# Side-chain swaps in a nanobody against the Clp protease proteolytic subunit

Target, a bacterial ATP-dependent Clp protease proteolytic subunit: MKKRLILFTVCLLLFFGCDKTKMPYGVGVKNGVGSFVFKGTIASTYIPDALKYFSKNNIRQVVIEVHSPGGSLFEVWRIISLLESYDNEIKYQTRALGLAGSGGFMVFLAGDERLVSRHASFMWHNTKGYGIDEEANKMFDDRSNAYIASRTDMTIDQVREKIKNGEKDWYFGAKEAIALGIAHGYIE

Starting nanobody: QVQLVESGGGLVQAGGSLRLSCAASGSISGIYRMGWYRQAPGKQRELVAAITSDDSTYYGDFVKGRFTISRGNAKNTVYLQMNSLSVEDTAVYYCAAFRRLGWGDIEEYWGQGTQVTVSS

This is the structural model for those sequences.
């Protein structure tokens, strides 16, 4: 009776202790700090799985490297919403080492603390919707530009000025990013 | 806590100059950026000039070389030298300081504002 209870207890403890969720692609943990890299096109991403993993493992500080030219605007909004759903639990530090462009720039701005390499580049522009109603494109661009303004020291009109009301892409570096409140400092 | 005290505003004729000052006091370690912002009636507050902890500067496009931001010897004071003023520069000018404590502890501090009025 006692030996079977001890074996059952040991199996329960081993079973629960051995139920390790497999790390999603690109996820790391070092010294209690979670990390993942947001690479390539935003439309193909593993961020929801990474957040679930961190939540399950009581990771409260997460570094997100953003290295992306962008992608689907709606996938970007979904990812921002997912990050925000963990705001009471997880603090995010986003990092730009290479390029945070378009939708990647929006994900970079979702960080509570935002750090840049001295070599980093950023890009912003309006969406170019092929065959999409002009009124719908304006609505999407107004929302995206309002988001950029809300996370930085720029007004929405200043954001629009940088992209010449959608006529050009705005590329900028680390010094401008810090000066405009896009980033908070350099990566050590 | 960081407190910001602005001075140097006032009435000036078009083409004239003013120098704004902003002194930061209190827990000033961790300030990574200071700047000047302005707000005219019915308009949104907009960045005029910023200076970072490594002394990099940035100016709003409307400045067009007329204004210069600089840091005082004490490192906790910033100045805005405004030259060739026009009536469109009439606004309340605010000093701001931004403090980073790490892991999402970003703090904003704002001064009370100083009126700049440019008469034609």
């Amino acid at each position: 009776m006692k030996k079977r209870l001890i074996l059952f207890t040991v199996c329960l403890l081993l079973f629960f202790g051995c139920d390790k969720t497999k790390m999603p692609y690109g996820v790391g943990v070092k010294n209690g700090v979670g990390s993942f890299v947001f690479k390539g096109t935003i439309a193909s991403t593993y961020i929801p799985d990474a957040l679930k993993y961190f939540s399950k493992n009581n990771i409260r500080q997460v570094v997100i490297e953003v290295h992306s030219p962008g992608g689907s605007l709606f996938e970007v909004w979904r990812i921002i919403s997912l990050l925000e759903s963990y705001d009471n639990e997880i603090k995010y530090q986003t990092r730009a080492l290479g390029l945070a462009g378009s939708g990647g720039f929006m994900v970079f701005l979702a960080g509570d603390e935002r750090l840049v390499s001295r070599h980093a580049s950023f890009m912003w522009h309006n969406t170019k919707g092929y065959g999409i109603d002009e009124e719908a494109n304006k609505m999407f661009d107004d929302r995206s530009n309002a988001y950029i303004a809300s996370r930085t020291d720029m007004t929405i009109d200043q954001v629009r000025e940088k992209i010449k009301n959608g006529e050009k892409d705005w590329y900028f570096g680390a010094k401008e990013a810090i000066a405009l409140g896009i980033a908070h400092g350099y990566i050590e | 806590q960081v407190q910001l005290v602005e001075s140097g505003g006032g009435l000036v004729q078009a083409g004239g100059s003013l120098r704004l000052s902003c002194a930061a006091s209190g827990s000033i370690s961790g300030i990574y950026r200071m700047g000047w912002y302005r707000q005219a009636p019915g308009k949104q507050r907009e960045l005029v000039a910023a200076i970072t902890s490594d002394d990099s500067t940035y100016y709003g496009d409307f400045v067009k070389g007329r204004f210069t931001i600089s840091r005082g010897n004490a490192k906790n004071t910033v100045y805005l030298q405004m030259n060739s003023l026009s009536v469109e520069d009439t606004a309340v000018y605010y000093c701001a300081a931004f403090r980073r404590l790490g892991w999402g502890d970003i703090e904003e501090y704002w001064g009370q504002g100083t009126q700049v009025t440019v008469s034609s």

The site has two parts. On one side, the target's helical Ile178, Ala179 and Leu180, with its loop residue Asp153, meet the nanobody's CDR1, CDR2 and framework. On the other, target strands carrying Val33, Gln61, Val63, Lys91, Gln93 and Glu113 meet CDR3. Structures and rankings alike are computed, coming from prediction rather than from an assay. Each mutant is compared with the parent sequence, the best design up to that point.

## Arg33Thr and Gly102Asn

Arg33Thr in CDR1, together with Gly102Asn in CDR3, ranks far worse. Arg33 forms a salt bridge with target Asp153 and hydrogen-bonds to the target backbone at Ile178 and Ala179, whereas Gly102 only grazes target Glu113. The mutant cannot be placed reliably. A short, neutral threonine probably cannot replace the arginine, but either swap could be responsible.

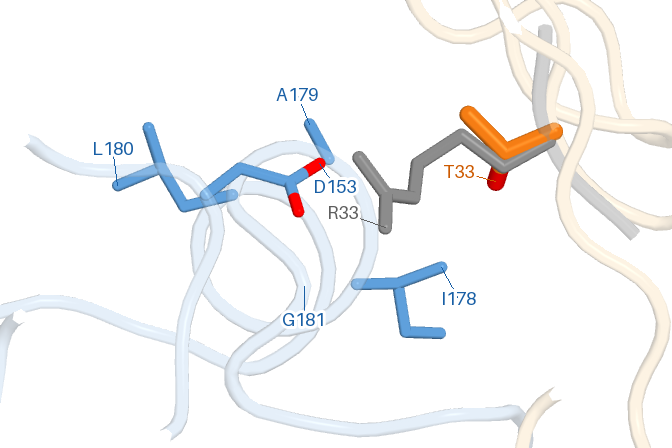
Arg33Thr laid onto the parent's pose, with the old side chain gray, the new one orange, and target Asp153, Ile178 and Ala179 blue. Only one of the repeated predictions is pictured each time, with dashes for its possible hydrogen bonds; the text follows the consensus of the predictions, so the two can differ.

## Phe98Tyr and Trp103Tyr

The CDR3 pair Phe98Tyr and Trp103Tyr ranks far worse. Position 98 just brushes target Asp153 with either ring. Trp103 lies across the target's strands and makes a backbone hydrogen bond to its Glu113, while tyrosine keeps only glancing contacts. That loss is conspicuous, but this mutant cannot separate the two swaps.

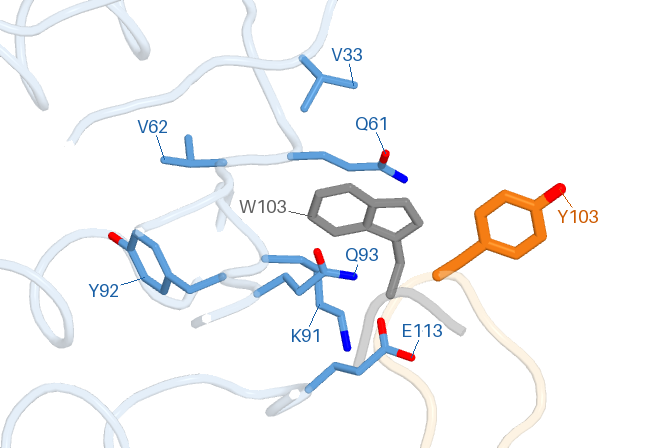
Trp103Tyr beside target Val33, Gln61, Lys91, Gln93 and Glu113.

## Ala50Asn and Tyr58Val

With Ala50Asn and Tyr58Val in CDR2, the design ranks better and becomes the parent sequence. Ala50 simply rests against target Ala179, whereas asparagine hydrogen-bonds to that residue's backbone and to target Asp153. Val58 gives up tyrosine's hydrogen bond to target Lys162 but still sits against the helix at Glu176, Ala179 and Leu180. Binder Arg33 loses its bond to target Ala179, and binder Gln44 its contact with target Thr155. The new amide bonds plausibly outweigh these losses, although neither swap is tested alone.

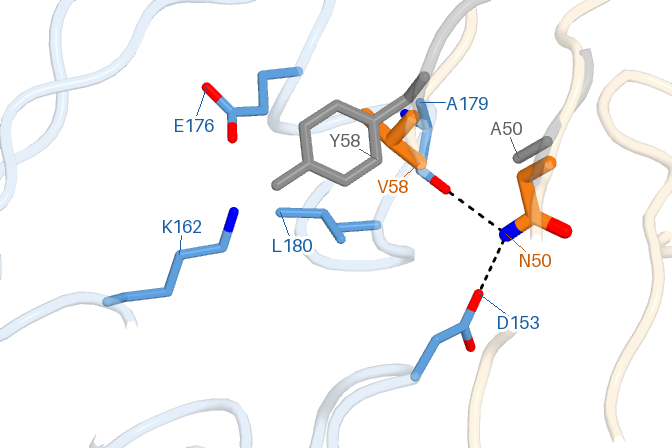
Ala50Asn and Tyr58Val with target Asp153, Lys162, Glu176, Ala179 and Leu180.

## Gly102Tyr

Gly102Tyr leaves the ranking about the same and is not kept. Glycine's marginal contact with target Glu113 gives way to a ring with no consistent partner, suggesting that this CDR3 position has room for bulk but little use for it.

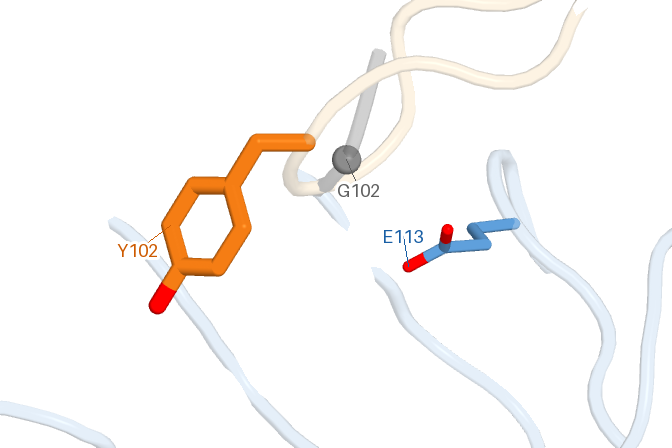
Gly102Tyr near target Glu113.

## Trp103Tyr

On its own, Trp103Tyr ranks about level with the parent sequence, which keeps tryptophan. Broad packing on the strands and the backbone bond again shrink to light touches on target Gln61, Lys91 and Glu113, so the contacts do not explain the tolerance. The earlier drop may reflect Phe98Tyr, the combination, or the different CDR2 of that parent.

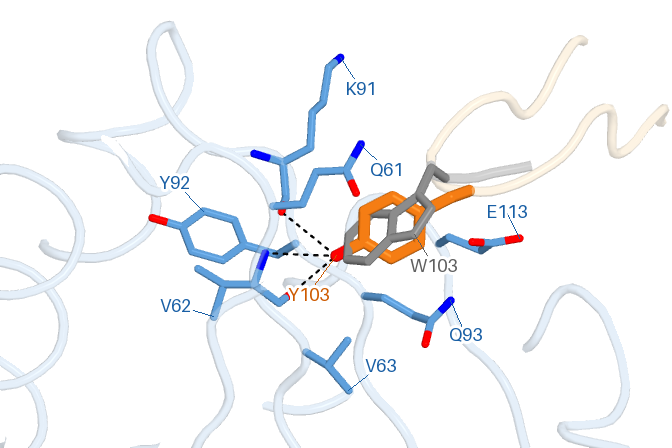
Trp103Tyr with target Gln61, Val63, Lys91, Tyr92 and Glu113.

## Tyr32Asp and Arg100Leu

Combining Tyr32Asp in CDR1 with Arg100Leu in CDR3 gives a mutant that ranks far worse. In the parent sequence, Tyr32 leans on target Ile178 and His184, while Arg100 touches the same histidine and forms a salt bridge with target Glu113. No dependable pose emerges for the mutant. Putting a carboxylate beside a hydrophobic side chain and removing a charge pair could both contribute.

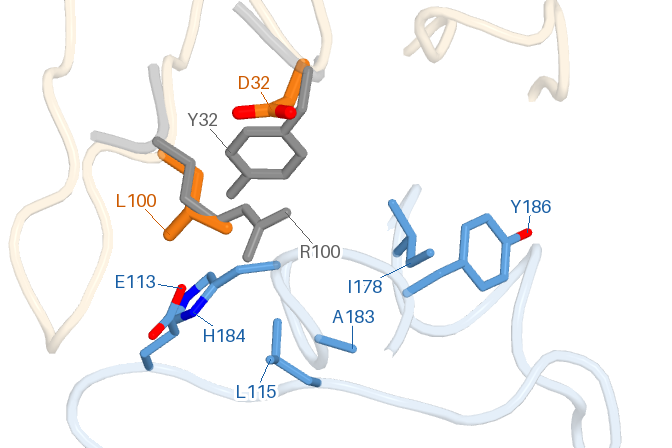
Tyr32Asp and Arg100Leu with target Glu113, Leu115, Ile178 and His184.

## Trp103Val

Trp103Val ranks worse. Valine retains the backbone bond to target Glu113 and packing against target Lys91 and Gln93, but no longer reaches the target's Val33, Gln61, Val62, Val63 or Tyr92. Binder Arg100 gains a contact with target Leu115. Since tyrosine is tolerated with even less contact, lost packing is an incomplete explanation. The loop may prefer an aromatic residue to a small, β-branched one.

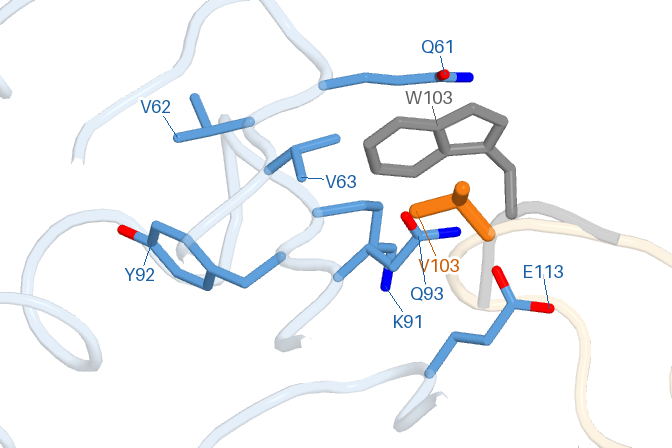
Trp103Val beside target Val63, Lys91, Gln93 and Glu113.

## Asn50Lys

The single swap Asn50Lys ranks far worse. Lysine makes a salt bridge with target Asp153, but the bond to the backbone of target Ala179 disappears and the nanobody shifts. Binder Tyr32 leaves target Ile178 and His184, and binder Asp54 and Ser56 replace Arg33 in packing against target Ala179. The longer side chain probably does not fit the original arrangement, despite its complementary charge.

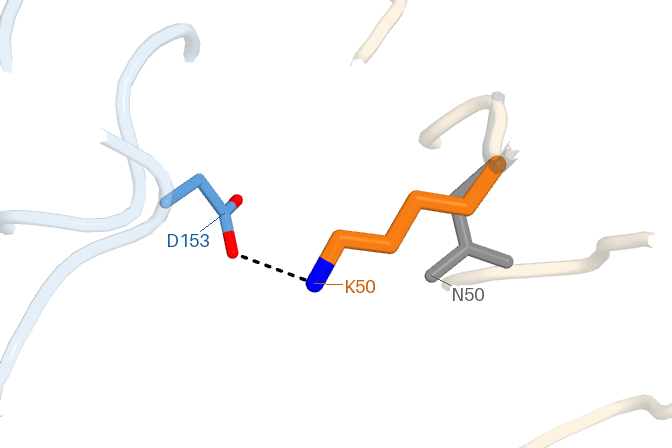
Asn50Lys and target Asp153, with the parent laid onto the mutant's pose.

## Arg33Lys

Arg33Lys ranks better and is carried forward. Like arginine, lysine pairs with target Asp153, hydrogen-bonds to the backbone of target Ile178 and rests on target Ala179. These unchanged contacts do not account for the gain. One possibility is that the smaller charged group fits more easily alongside binder Asn50, which shares the same aspartate.

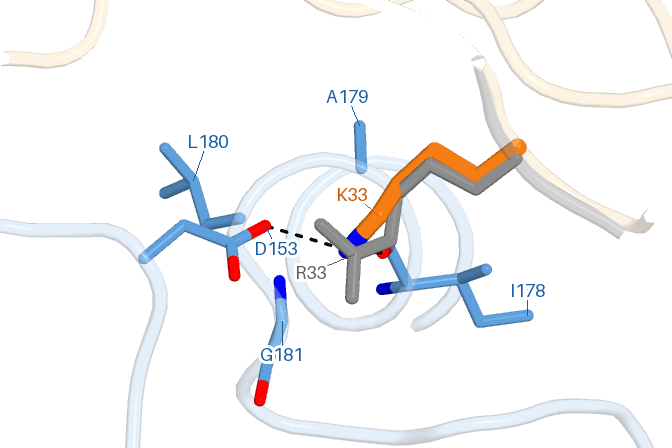
Arg33Lys with target Asp153, Ile178 and Ala179.

## Tyr32Phe and Asn50Asp

The mutant carrying Tyr32Phe and Asn50Asp ranks far worse, and its placement on the target is uncertain. Phenylalanine preserves the ring that meets target Ile178 and His184. Aspartate, however, lacks asparagine's hydrogen-bond donor and would bring a negative charge up to target Asp153. Chemistry makes it the likelier cause, though the pair does not establish that.

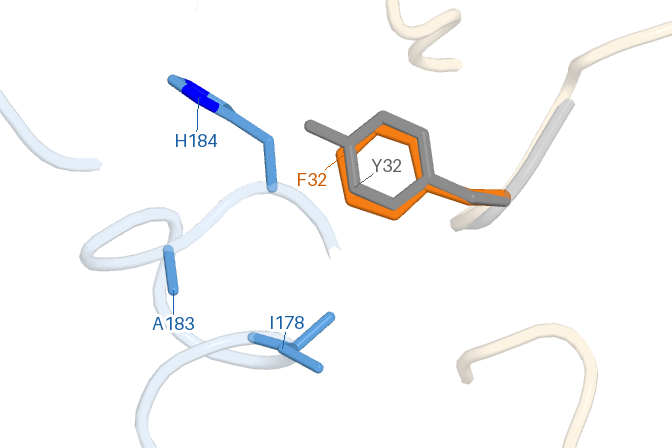
Tyr32Phe laid onto the parent's pose, with target Ile178, Ala183 and His184.

## Phe98Ile and Gly104Pro

Together, Phe98Ile and Gly104Pro rank far worse. Both original residues sit at the margin of contact, Phe98 near target Asp153 and Gly104 near target Lys91, Asp112 and Glu113. The mutant has no reliable pose to inspect. Proline may restrict the CDR3 backbone, or isoleucine may disturb the base of the loop.

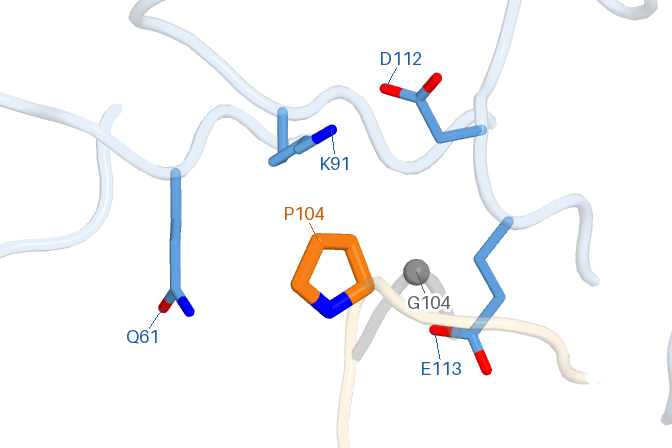
Gly104Pro near target Gln61, Lys91, Asp112 and Glu113.

## Phe98His and Gly104Phe

Together, Phe98His and Gly104Phe rank better, and both enter the parent sequence. His98 still only skims target Asp153. Phe104 spreads over the target's Gln61, Lys91, Tyr92, Gln93, Asp112 and Glu113, with a backbone hydrogen bond to the last. Its binder neighbours adjust: Trp103 releases target Val62 and Lys91, and Ile106 takes over from Arg100 in packing against target Glu113. The added aromatic surface is the likelier source of the gain, but His98 may contribute.

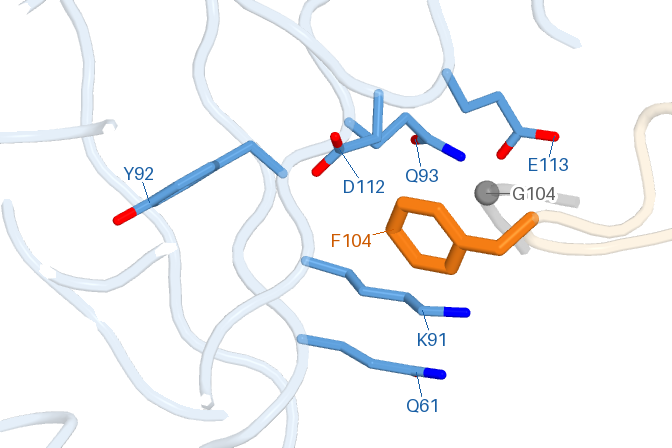
Gly104Phe among target Gln61, Lys91, Tyr92, Gln93, Asp112 and Glu113.

## Val58Asn

Val58Asn ranks far worse than the parent sequence. Valine covers target Ala179 and Leu180, whereas asparagine holds only the alanine. Binder Asn50 also loses its bond to target Asp153, and binder Thr52 comes off the helix, although Lys33 gains a bond to the backbone of target Ala179. This patch appears to need a nonpolar surface, which valine or a tyrosine ring supplies and an amide does not.

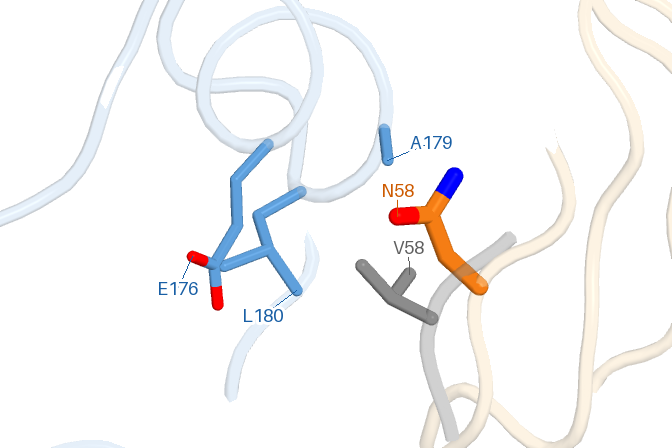
Val58Asn beside target Glu176, Ala179 and Leu180.

## Arg100His

Arg100His makes little difference to the ranking, so arginine stays. The salt bridge to target Glu113 becomes a hydrogen bond, and contact with target His184 is lost. A polar partner for the glutamate may therefore be enough, even without a full charge.

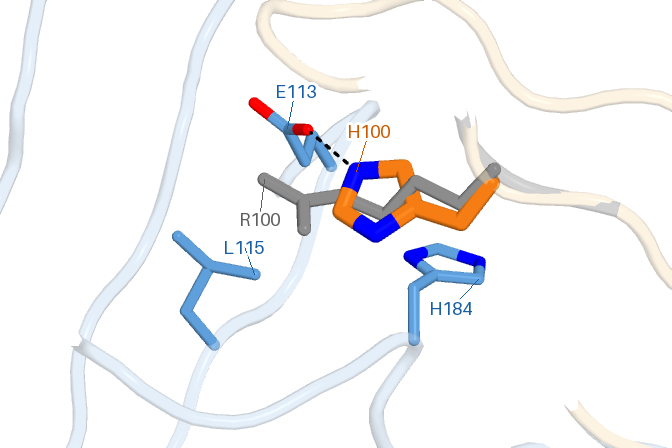
Arg100His with target Glu113, Leu115 and His184.

## Asn50Ala and Phe104Gly

Restoring two starting residues through Asn50Ala and Phe104Gly ranks worse. Alanine cannot make the hydrogen bonds to target Asp153 and Ala179, and glycine gives up the ring's packing on the strands. Binder Ile106 also leaves target Glu113. New helix contacts from binder Lys33, Ser56 and Val58 apparently do not compensate. The result fits a role for Asn50, Phe104 or both.

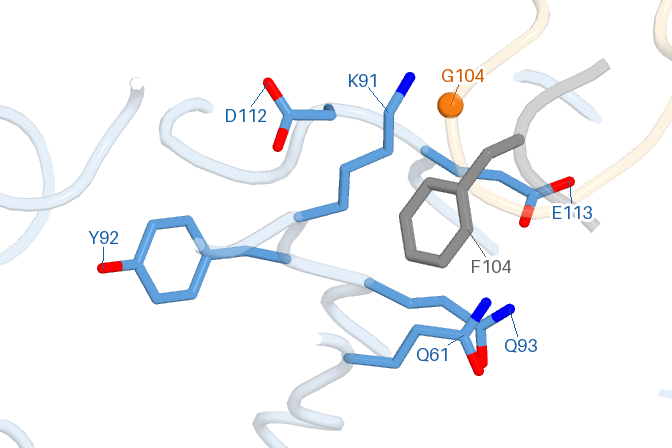
Phe104Gly with target Gln61, Lys91, Tyr92, Gln93 and Glu113.

## What the target asks of a binder

The best design carries Arg33Lys, Ala50Asn, Tyr58Val, Phe98His and Gly104Phe. It ranks far better than the start, and its interface is predicted with confidence.

Final nanobody: QVQLVESGGGLVQAGGSLRLSCAASGSISGIYKMGWYRQAPGKQRELVANITSDDSTVYGDFVKGRFTISRGNAKNTVYLQMNSLSVEDTAVYYCAAHRRLGWFDIEEYWGQGTQVTVSS

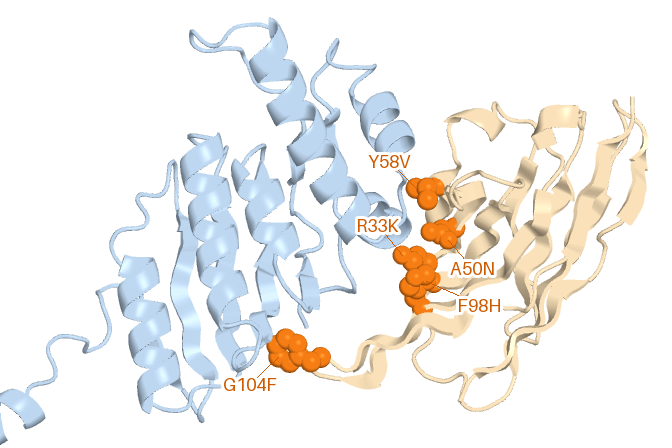
The final complex, with the target pale blue, the nanobody pale orange and the side chains that differ from the start as orange spheres.

Around the target's Asp153 and adjoining helix, the predictions favor hydrogen-bond donors of suitable length: lysine over arginine at binder position 33, and neutral asparagine at 50. They also favor a nonpolar side chain such as valine at 58, against target Ala179 and Leu180. Binder Tyr32 and Tyr37 complete this side, though neither is varied alone.

On the strands, the favored design has aromatic residues at binder positions 103 and 104, and arginine or histidine at 100 to meet target Glu113. Added bulk at 102 brings no predicted benefit.

The predictions argue directly against lysine at binder position 50, asparagine at 58 and valine at 103. Aspartate at 32 or 50, threonine at 33, leucine at 100 and proline at 104 also look unfavorable, but that evidence comes only from paired swaps.